# Designing a minibinder for glutaredoxin 3

The target is glutaredoxin 3 from a Planctomycetota bacterium. Glutaredoxins are small redox proteins.

Target sequence: MTTKPKVTVYRTAYCPFCIQAVRFLRELGVEFEEVSLDDHPDRRAFTSSILPGHTTVPLVVVGDRPLGGLDDLHALHRRGALLSALSG

Starting design, a helical minibinder of 87 residues: LRELIRRLRRNPNSVELIIRLFRRQLEAQRAGLPDEDDRAQRAMDRAVRRVKRDARLRRRLIREMRRQARPDERLFFETIEEILLAN

Co-folded model of the target and the binder:
């Protein structure tokens, strides 16, 4: 079992902001997995259960700590805190 | 948004209505309106599936998206173009 936090991007197939988030993380050299919610019966409930008030995709989670969506990644990046946040 | 979805149901190949749908999704995301964003995402999924299956519609839509894109829409529209052209 690894102790390194896993970065997960919850997404759907035709989500432009999800594609932008994935591209952003790839450009930063961050390892992550993508989890599709295309077949999930209630996406709003699922994402809200992970991050209260967050009802859309993308949702980026590091270990068990949610970071938010694309705008949240951009905000962390502007502060110089994104790579630290992604490392846990 | 409900009225736009209703109009699209009647005119599913309307490039104008499809672009309006894309803009409504962008607006809803930027405004933080989660209920409207979810409905826009489902409607966009249906529209994208239709456009991906129709090469003439796809070419017309991409051409018009490129022509109409405002500076603050360009990245979003380019991302949609990528989705439409992917297999």
């Amino acid at each position: 079992m690894t102790t390194k936090p896993k970065v997960t991007v919850y997404r759907t197939a035709y989500c432009p902001f999800c594609i932008q988030a994935v591209r952003f993380l790839r450009e930063l050299g961050v390892e992550f997995e993508e989890v599709s919610l295309d077949d999930h019966p209630d996406r709003r409930a699922f994402t809200s259960s992970i991050l209260p008030g967050h009802t859309t995709v993308p949702l980026v989670v590091v270990g068990d700590r949610p970071l938010g969506g694309l705008d949240d990644l951009h905000a962390l990046h502007r502060r110089g805190a994104l790579l630290s946040a992604l490392s846990g | 948004l409900r009225e736009l979805i209703r109009r699209l149901r009647r005119n599913p190949n309307s490039v104008e209505l499809i672009i309006r749908l894309f803009r409504r999704q962008l607006e809803a995301q930027r405004a933080g309106l989660p209920d409207e964003d979810d409905r826009a995402q489902r409607a966009m999924d249906r529209a994208v599936r239709r456009v991906k299956r129709d090469a003439r519609l796809r070419r017309r839509l991409i051409r018009e998206m490129r022509r109409q894109a405002r500076p603050d829409e360009r990245l979003f529209f380019e991302t949609i173009e990528e989705i439409l052209l992917a297999n």

The site centres on the target's Y14, in a loop, and P16, F17 and I19, in a helix. Polar residues, including Q20, R23, R44, T55 and T56, lie around them. The binder approaches with helices 2, 3 and 5.

All structures and shifts in binding here are computed, not measured. Each candidate changes the binder and is compared with the current lead, initially the starting design.

## Candidate 1

Problem: What is the predicted net effect of D35F on binding?

Solution: A net loss. Binder D35, in helix 3, forms a salt bridge with target R44. Phenylalanine has no charge to offer, which probably explains why the variant finds no reliable placement.

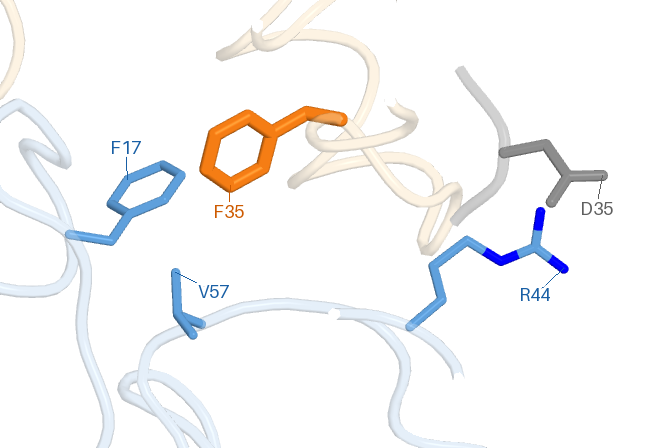
D35F laid onto the earlier design's pose near F17, R44 and V57, with the old side chain gray, the new one orange and target residues blue. Throughout, dashed lines are the polar contacts of just the one model drawn; only those that persist from model to model count as bonds in the text.

## Candidate 2

Problem: Is the V48R variant predicted to bind less well than the current lead?

Solution: Yes, far less well. Binder V48, in helix 3, rests against target Y14. With arginine the binding mode becomes uncertain, perhaps because a long, charged side chain cannot fit where a compact, nonpolar one sits.

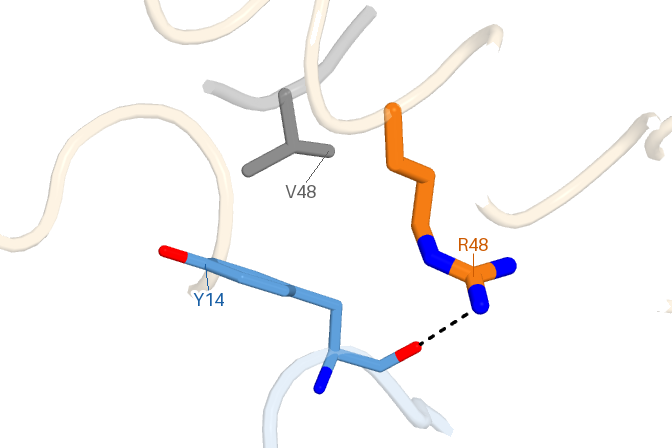
V48R beside target Y14.

## Candidate 3

Problem: If D45I and E82Q were made, would predicted binding suffer?

Solution: Yes, it would. Binder D45, in helix 3, only grazes target Y14, while E82, in helix 5, pairs with target R23. Losing that salt bridge is a plausible cost, but the variant's placement is unclear and either change could be responsible.

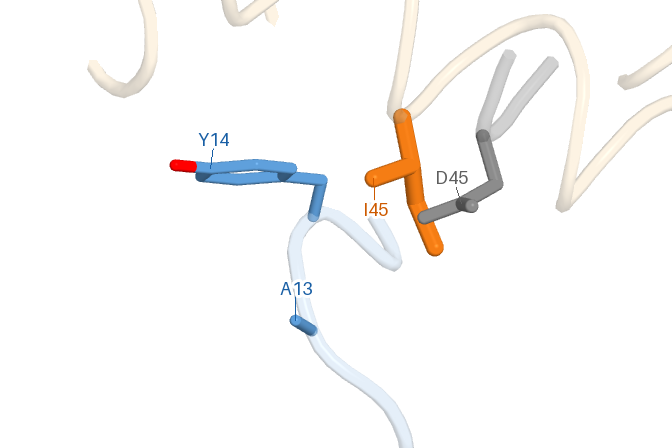
D45I near target A13 and Y14.

## Candidate 4

Problem: Does L26V disrupt the modelled association with the target?

Solution: No, association is essentially unaffected. Binder L26, in helix 2, leans on target F17, which the shorter valine scarcely reaches. Close packing here seems dispensable, but without a gain the current lead stays.

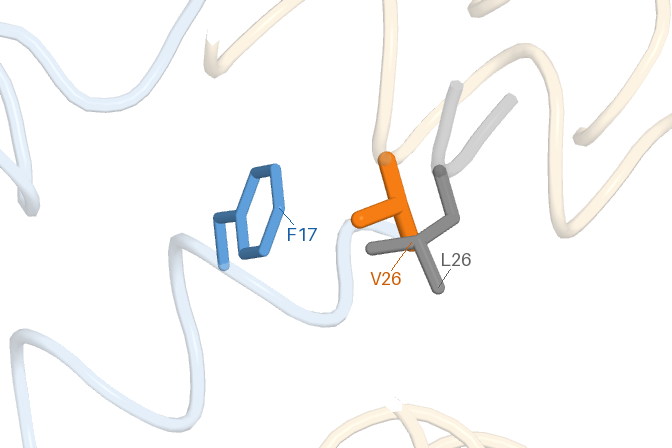
L26V beside target F17.

## Candidate 5

Problem: What net effect on binding is expected from Q29L?

Solution: A net loss. Binder Q29, in helix 2, also lies against target F17. Leucine might seem a natural partner for that ring, yet no dependable complex emerges. The position may need a polar group as well as packing.

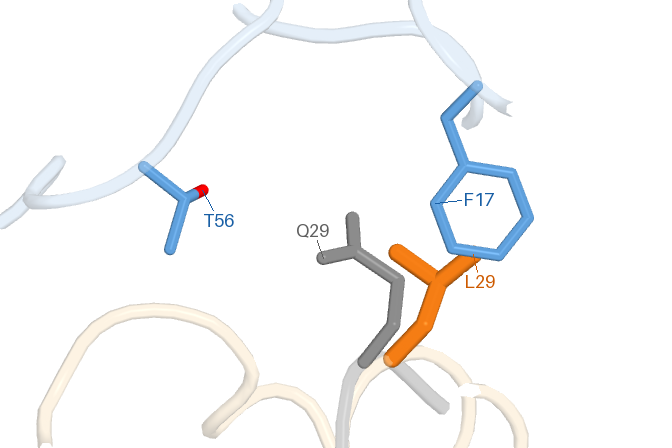
Q29L laid onto the earlier design's pose near target F17 and T56.

## Candidate 6

Problem: Does the L75I variant bind less well in the prediction?

Solution: No, about as well. Binder L75, in helix 5, sits against target Q20, and isoleucine only brushes it. This contact appears to contribute little, and the current lead stays.

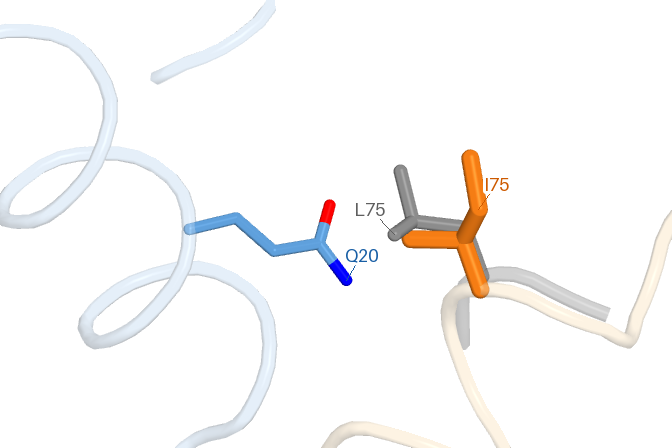
L75I beside target Q20.

## Candidate 7

Problem: If Q25G and Q29I were made, would computed binding suffer?

Solution: Yes, severely. Binder Q25 has no steady target contact, and Q29 meets target F17. The variant's placement is unresolved. Glycine may destabilise helix 2, and isoleucine, like leucine, removes the polar group at 29, but their effects cannot be separated.

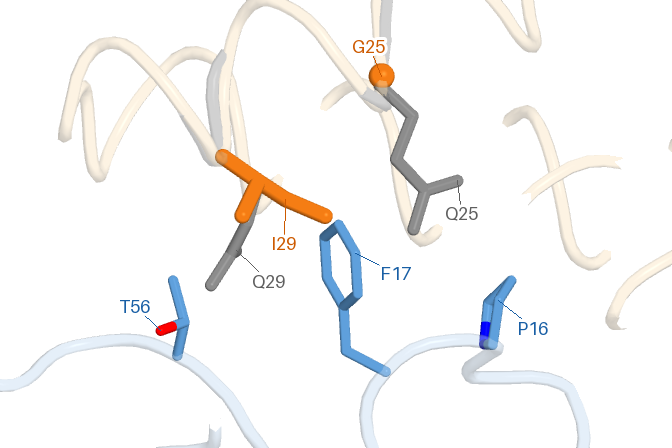
Q29I and Q25G laid onto the earlier design's pose near target P16, F17 and T56.

## Candidate 8

Problem: Does P34G disrupt the predicted association?

Solution: No, association is promoted. Binder P34, in helix 3, presses on target T55, whereas glycine makes only glancing contact with R44, T55 and T56.

The gains come elsewhere. Binder Q29 and Q41 form hydrogen bonds to the backbones of target V57 and Y14 respectively, and binder D38 forms a salt bridge with target R43. Removing the rigid proline probably lets these residues settle into place. P34G is carried forward in the new lead.

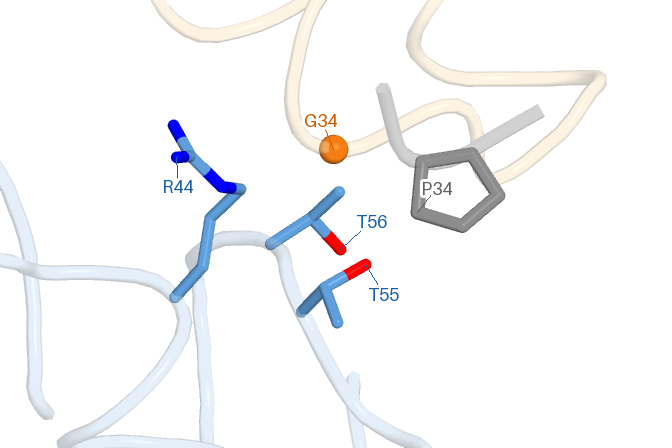
P34G near target R44, T55 and T56.

## Candidate 9

Problem: What is the computed net effect of Q29E with F76M?

Solution: A net loss in binding. Binder E29 still meets target F17 but hydrogen-bonds to T56 instead of the V57 backbone. In helix 5, M76 covers target P16 and F17 as phenylalanine did. Binder Q41 loses its bond to the Y14 backbone. The altered hydrogen bonding may be the cost, though neither change can be singled out.

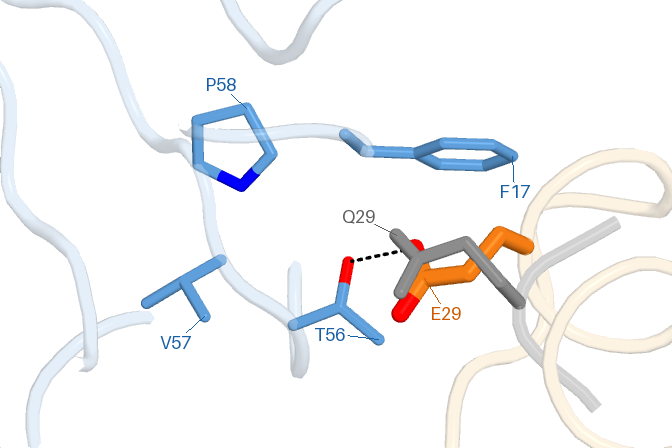
Q29E near target F17, T56, V57 and P58.

## Candidate 10

Problem: Is the variant with Q41A and K52W expected to bind less well?

Solution: Yes, much less well. Both positions lie in helix 3, where Q41 bonds to the backbone of target Y14 and K52 hardly reaches that residue. Alanine cannot make the bond, and tryptophan adds considerable bulk. Either might explain why no convincing complex is found.

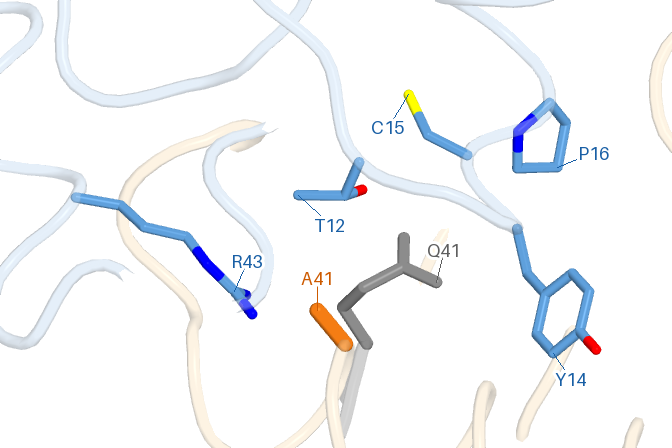
Q41A laid onto the earlier design's pose near target T12, Y14, C15, P16 and R43.

## Candidate 11

Problem: If L26F and T79V were made, would modelled binding suffer?

Solution: Yes, heavily. Binder L26 touches target F17. T79, in helix 5, nestles against target P16 and I19 and hydrogen-bonds to Q20. Valine keeps threonine's shape but lacks its hydroxyl, while phenylalanine enlarges position 26. The variant has no trustworthy placement, and this pair alone cannot apportion the loss.

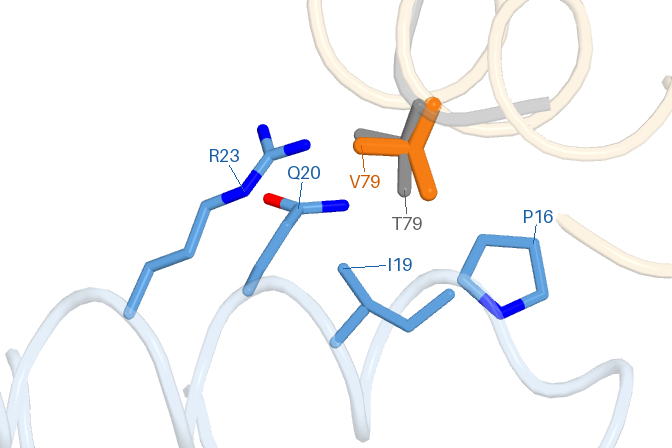
T79V near target P16, I19, Q20 and R23.

## Candidate 12

Problem: Do Q41M and T79V together disrupt the computed association?

Solution: Yes, association is badly disrupted. The changes remove the polar groups through which binder Q41 holds the target's Y14 backbone and T79 holds Q20, and the binding mode is again uncertain. Nonpolar replacements of similar size apparently cannot stand in at both positions at once.

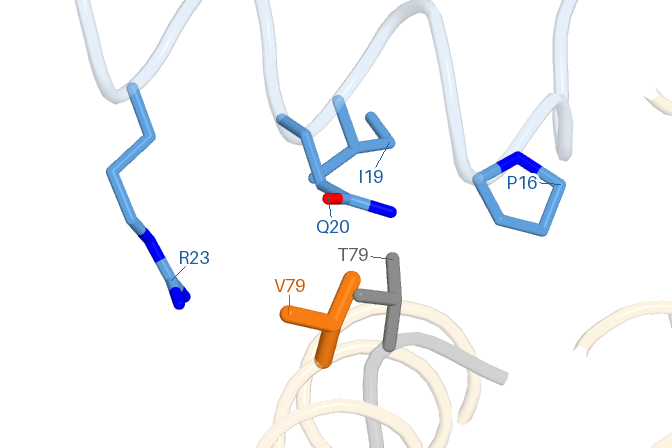
T79V, here made with Q41M, near target P16, I19, Q20 and R23.

## Candidate 13

Problem: What is the predicted net effect of L26F alone?

Solution: A net loss in binding. The new ring still meets target F17, but binder D37 leaves target T56 and Q41 loses its bond to the Y14 backbone. Since valine is tolerated here, extra bulk may be shifting the binder. The loss is smaller than in candidate 11, suggesting that T79V adds its own cost.

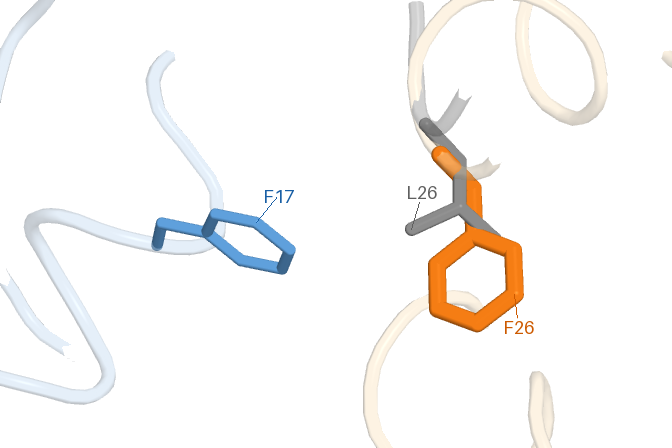
L26F beside target F17.

## Candidate 14

Problem: Is the variant with Q29H and F76H predicted to bind less well?

Solution: No, it binds far better in the prediction. Binder H29 keeps the contact with target F17 and gives up the V57 backbone bond to touch and hydrogen-bond with target D71. H76 covers P16 and F17 as before. Binder Q25 now reaches F17 and D35 gains hydrogen bonds to T55, although D45 leaves Y14.

Histidine offers both a flat ring and a hydrogen-bond donor, which may suit a position between an aromatic ring and a carboxylate. Neither change is tested alone, so they share the credit, and both enter the new lead.

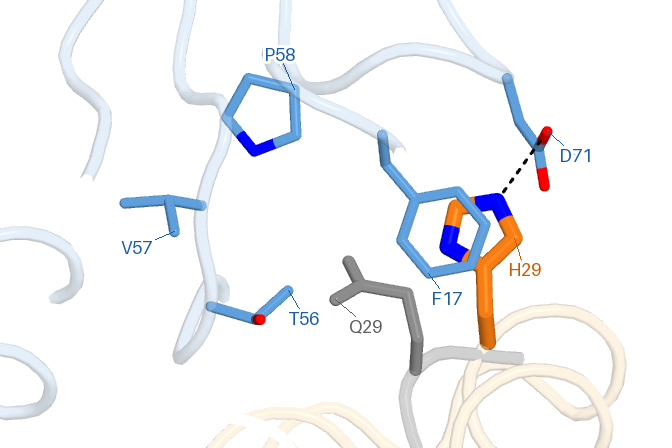
Q29H near target F17, T56, V57, P58 and D71.

## Candidate 15

Problem: If I80V and I83L were made, would binding be expected to suffer?

Solution: Yes, greatly. In helix 5, binder position 80 still contacts target P16, and 83 still contacts Y14, P16 and I19. The contacts do not explain the loss, though exact side-chain shape may matter.

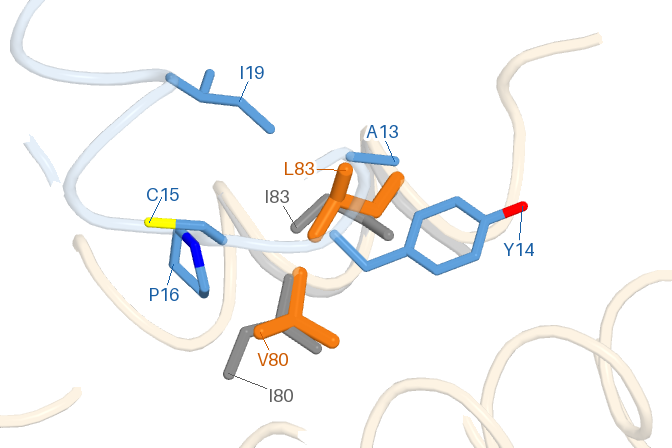
I83L and I80V near target A13, Y14, C15, P16 and I19.

## Candidate 16

Problem: Does D35G disrupt the modelled association?

Solution: Yes, association is disrupted. Binder D35 pairs with target R44 and both touches and hydrogen-bonds to T55, while glycine only skims this region. Binder Q25 gains contact with target P16, but H29 loses its packing on D71. With both phenylalanine and glycine faring worse, the carboxylate is probably what counts.

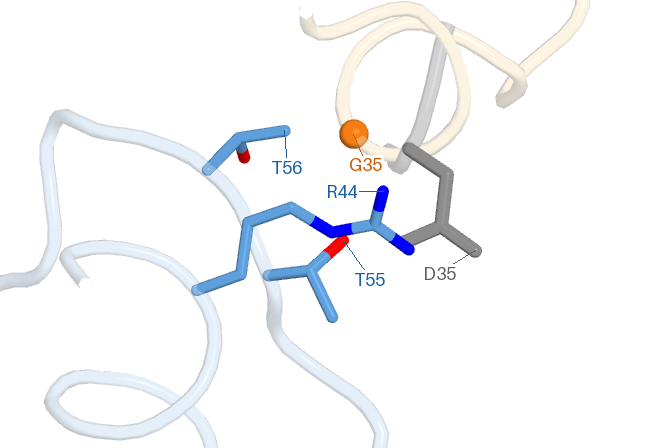
D35G near target R44, T55 and T56.

## Candidate 17

Problem: What net effect is computed for D38R with L75I?

Solution: A large net loss in binding. Binder D38, in helix 3, pairs with target R43. Arginine abandons that bridge and, despite a hydrogen bond to T55, puts positive charge against R44. Binder H29 and Q41 also lose packing on target D71 and C15 respectively. I75 still meets Q20, and L75I was neutral in an earlier design, so the charge reversal is the likelier cause.

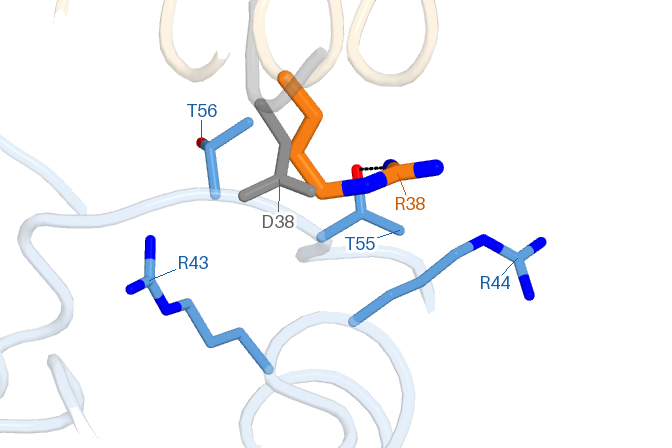
D38R near target R43, R44, T55 and T56.

## Candidate 18

Problem: Does the variant with D37A and E82Q bind less well in the prediction?

Solution: Yes, less well. In helix 3, binder A37 largely withdraws from target T56, and D35 loses its packing on T55. Q82 keeps a hydrogen bond to target R23 but cannot form the salt bridge. Either change may contribute.

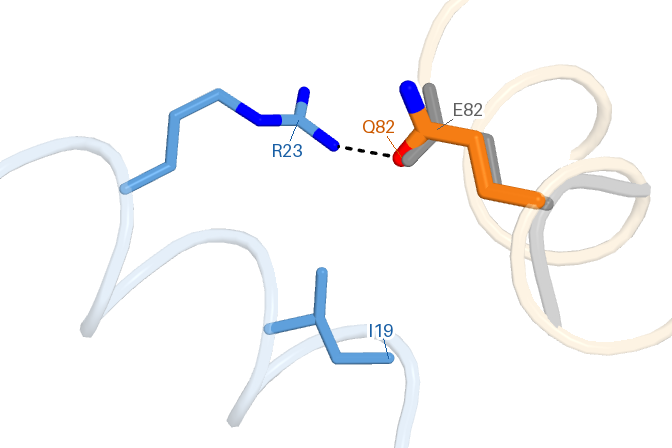
E82Q near target I19 and R23.

## The best design

Candidate 14 is the best overall. It carries P34G, Q29H and F76H, has a confidently modelled interface, and is predicted to bind far better than the starting design.

Final sequence: LRELIRRLRRNPNSVELIIRLFRRQLEAHRAGLGDEDDRAQRAMDRAVRRVKRDARLRRRLIREMRRQARPDERLHFETIEEILLAN

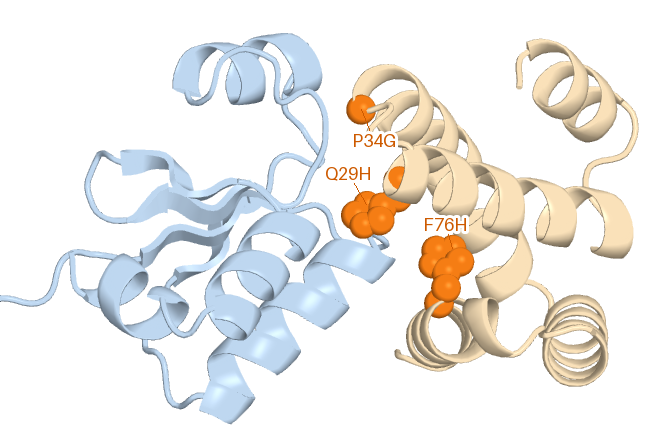
The final complex, with the target pale blue, the binder pale orange and side chains that differ from the start as orange spheres.

## What this target wants

The predictions favor close coverage of the target's Y14, P16, F17 and I19. Binder M44, V48, I80 and I83 supply nonpolar packing, with a compact side chain preferred at 48 and the isoleucines best kept as a pair. Histidines at 29 and 76 are favored together, both meeting F17, with H29 also bonding to target D71.

Around this patch, they favor polar partners. Binder T79 bonds to target Q20 and Q41 to the Y14 backbone, while binder D35, D38 and E82 pair with target R44, R43 and R23 respectively. The evidence is clearest for D35, since the others change only in pairs. Glycine is favored over proline at 34, apparently by letting nearby contacts form.

Position 26 tolerates valine and 75 tolerates isoleucine. The predictions argue against a bulky ring at 26, aliphatic side chains at 29, arginine at 48, positive charge at 38, and trading the binder's hydrogen-bonding groups for nonpolar ones.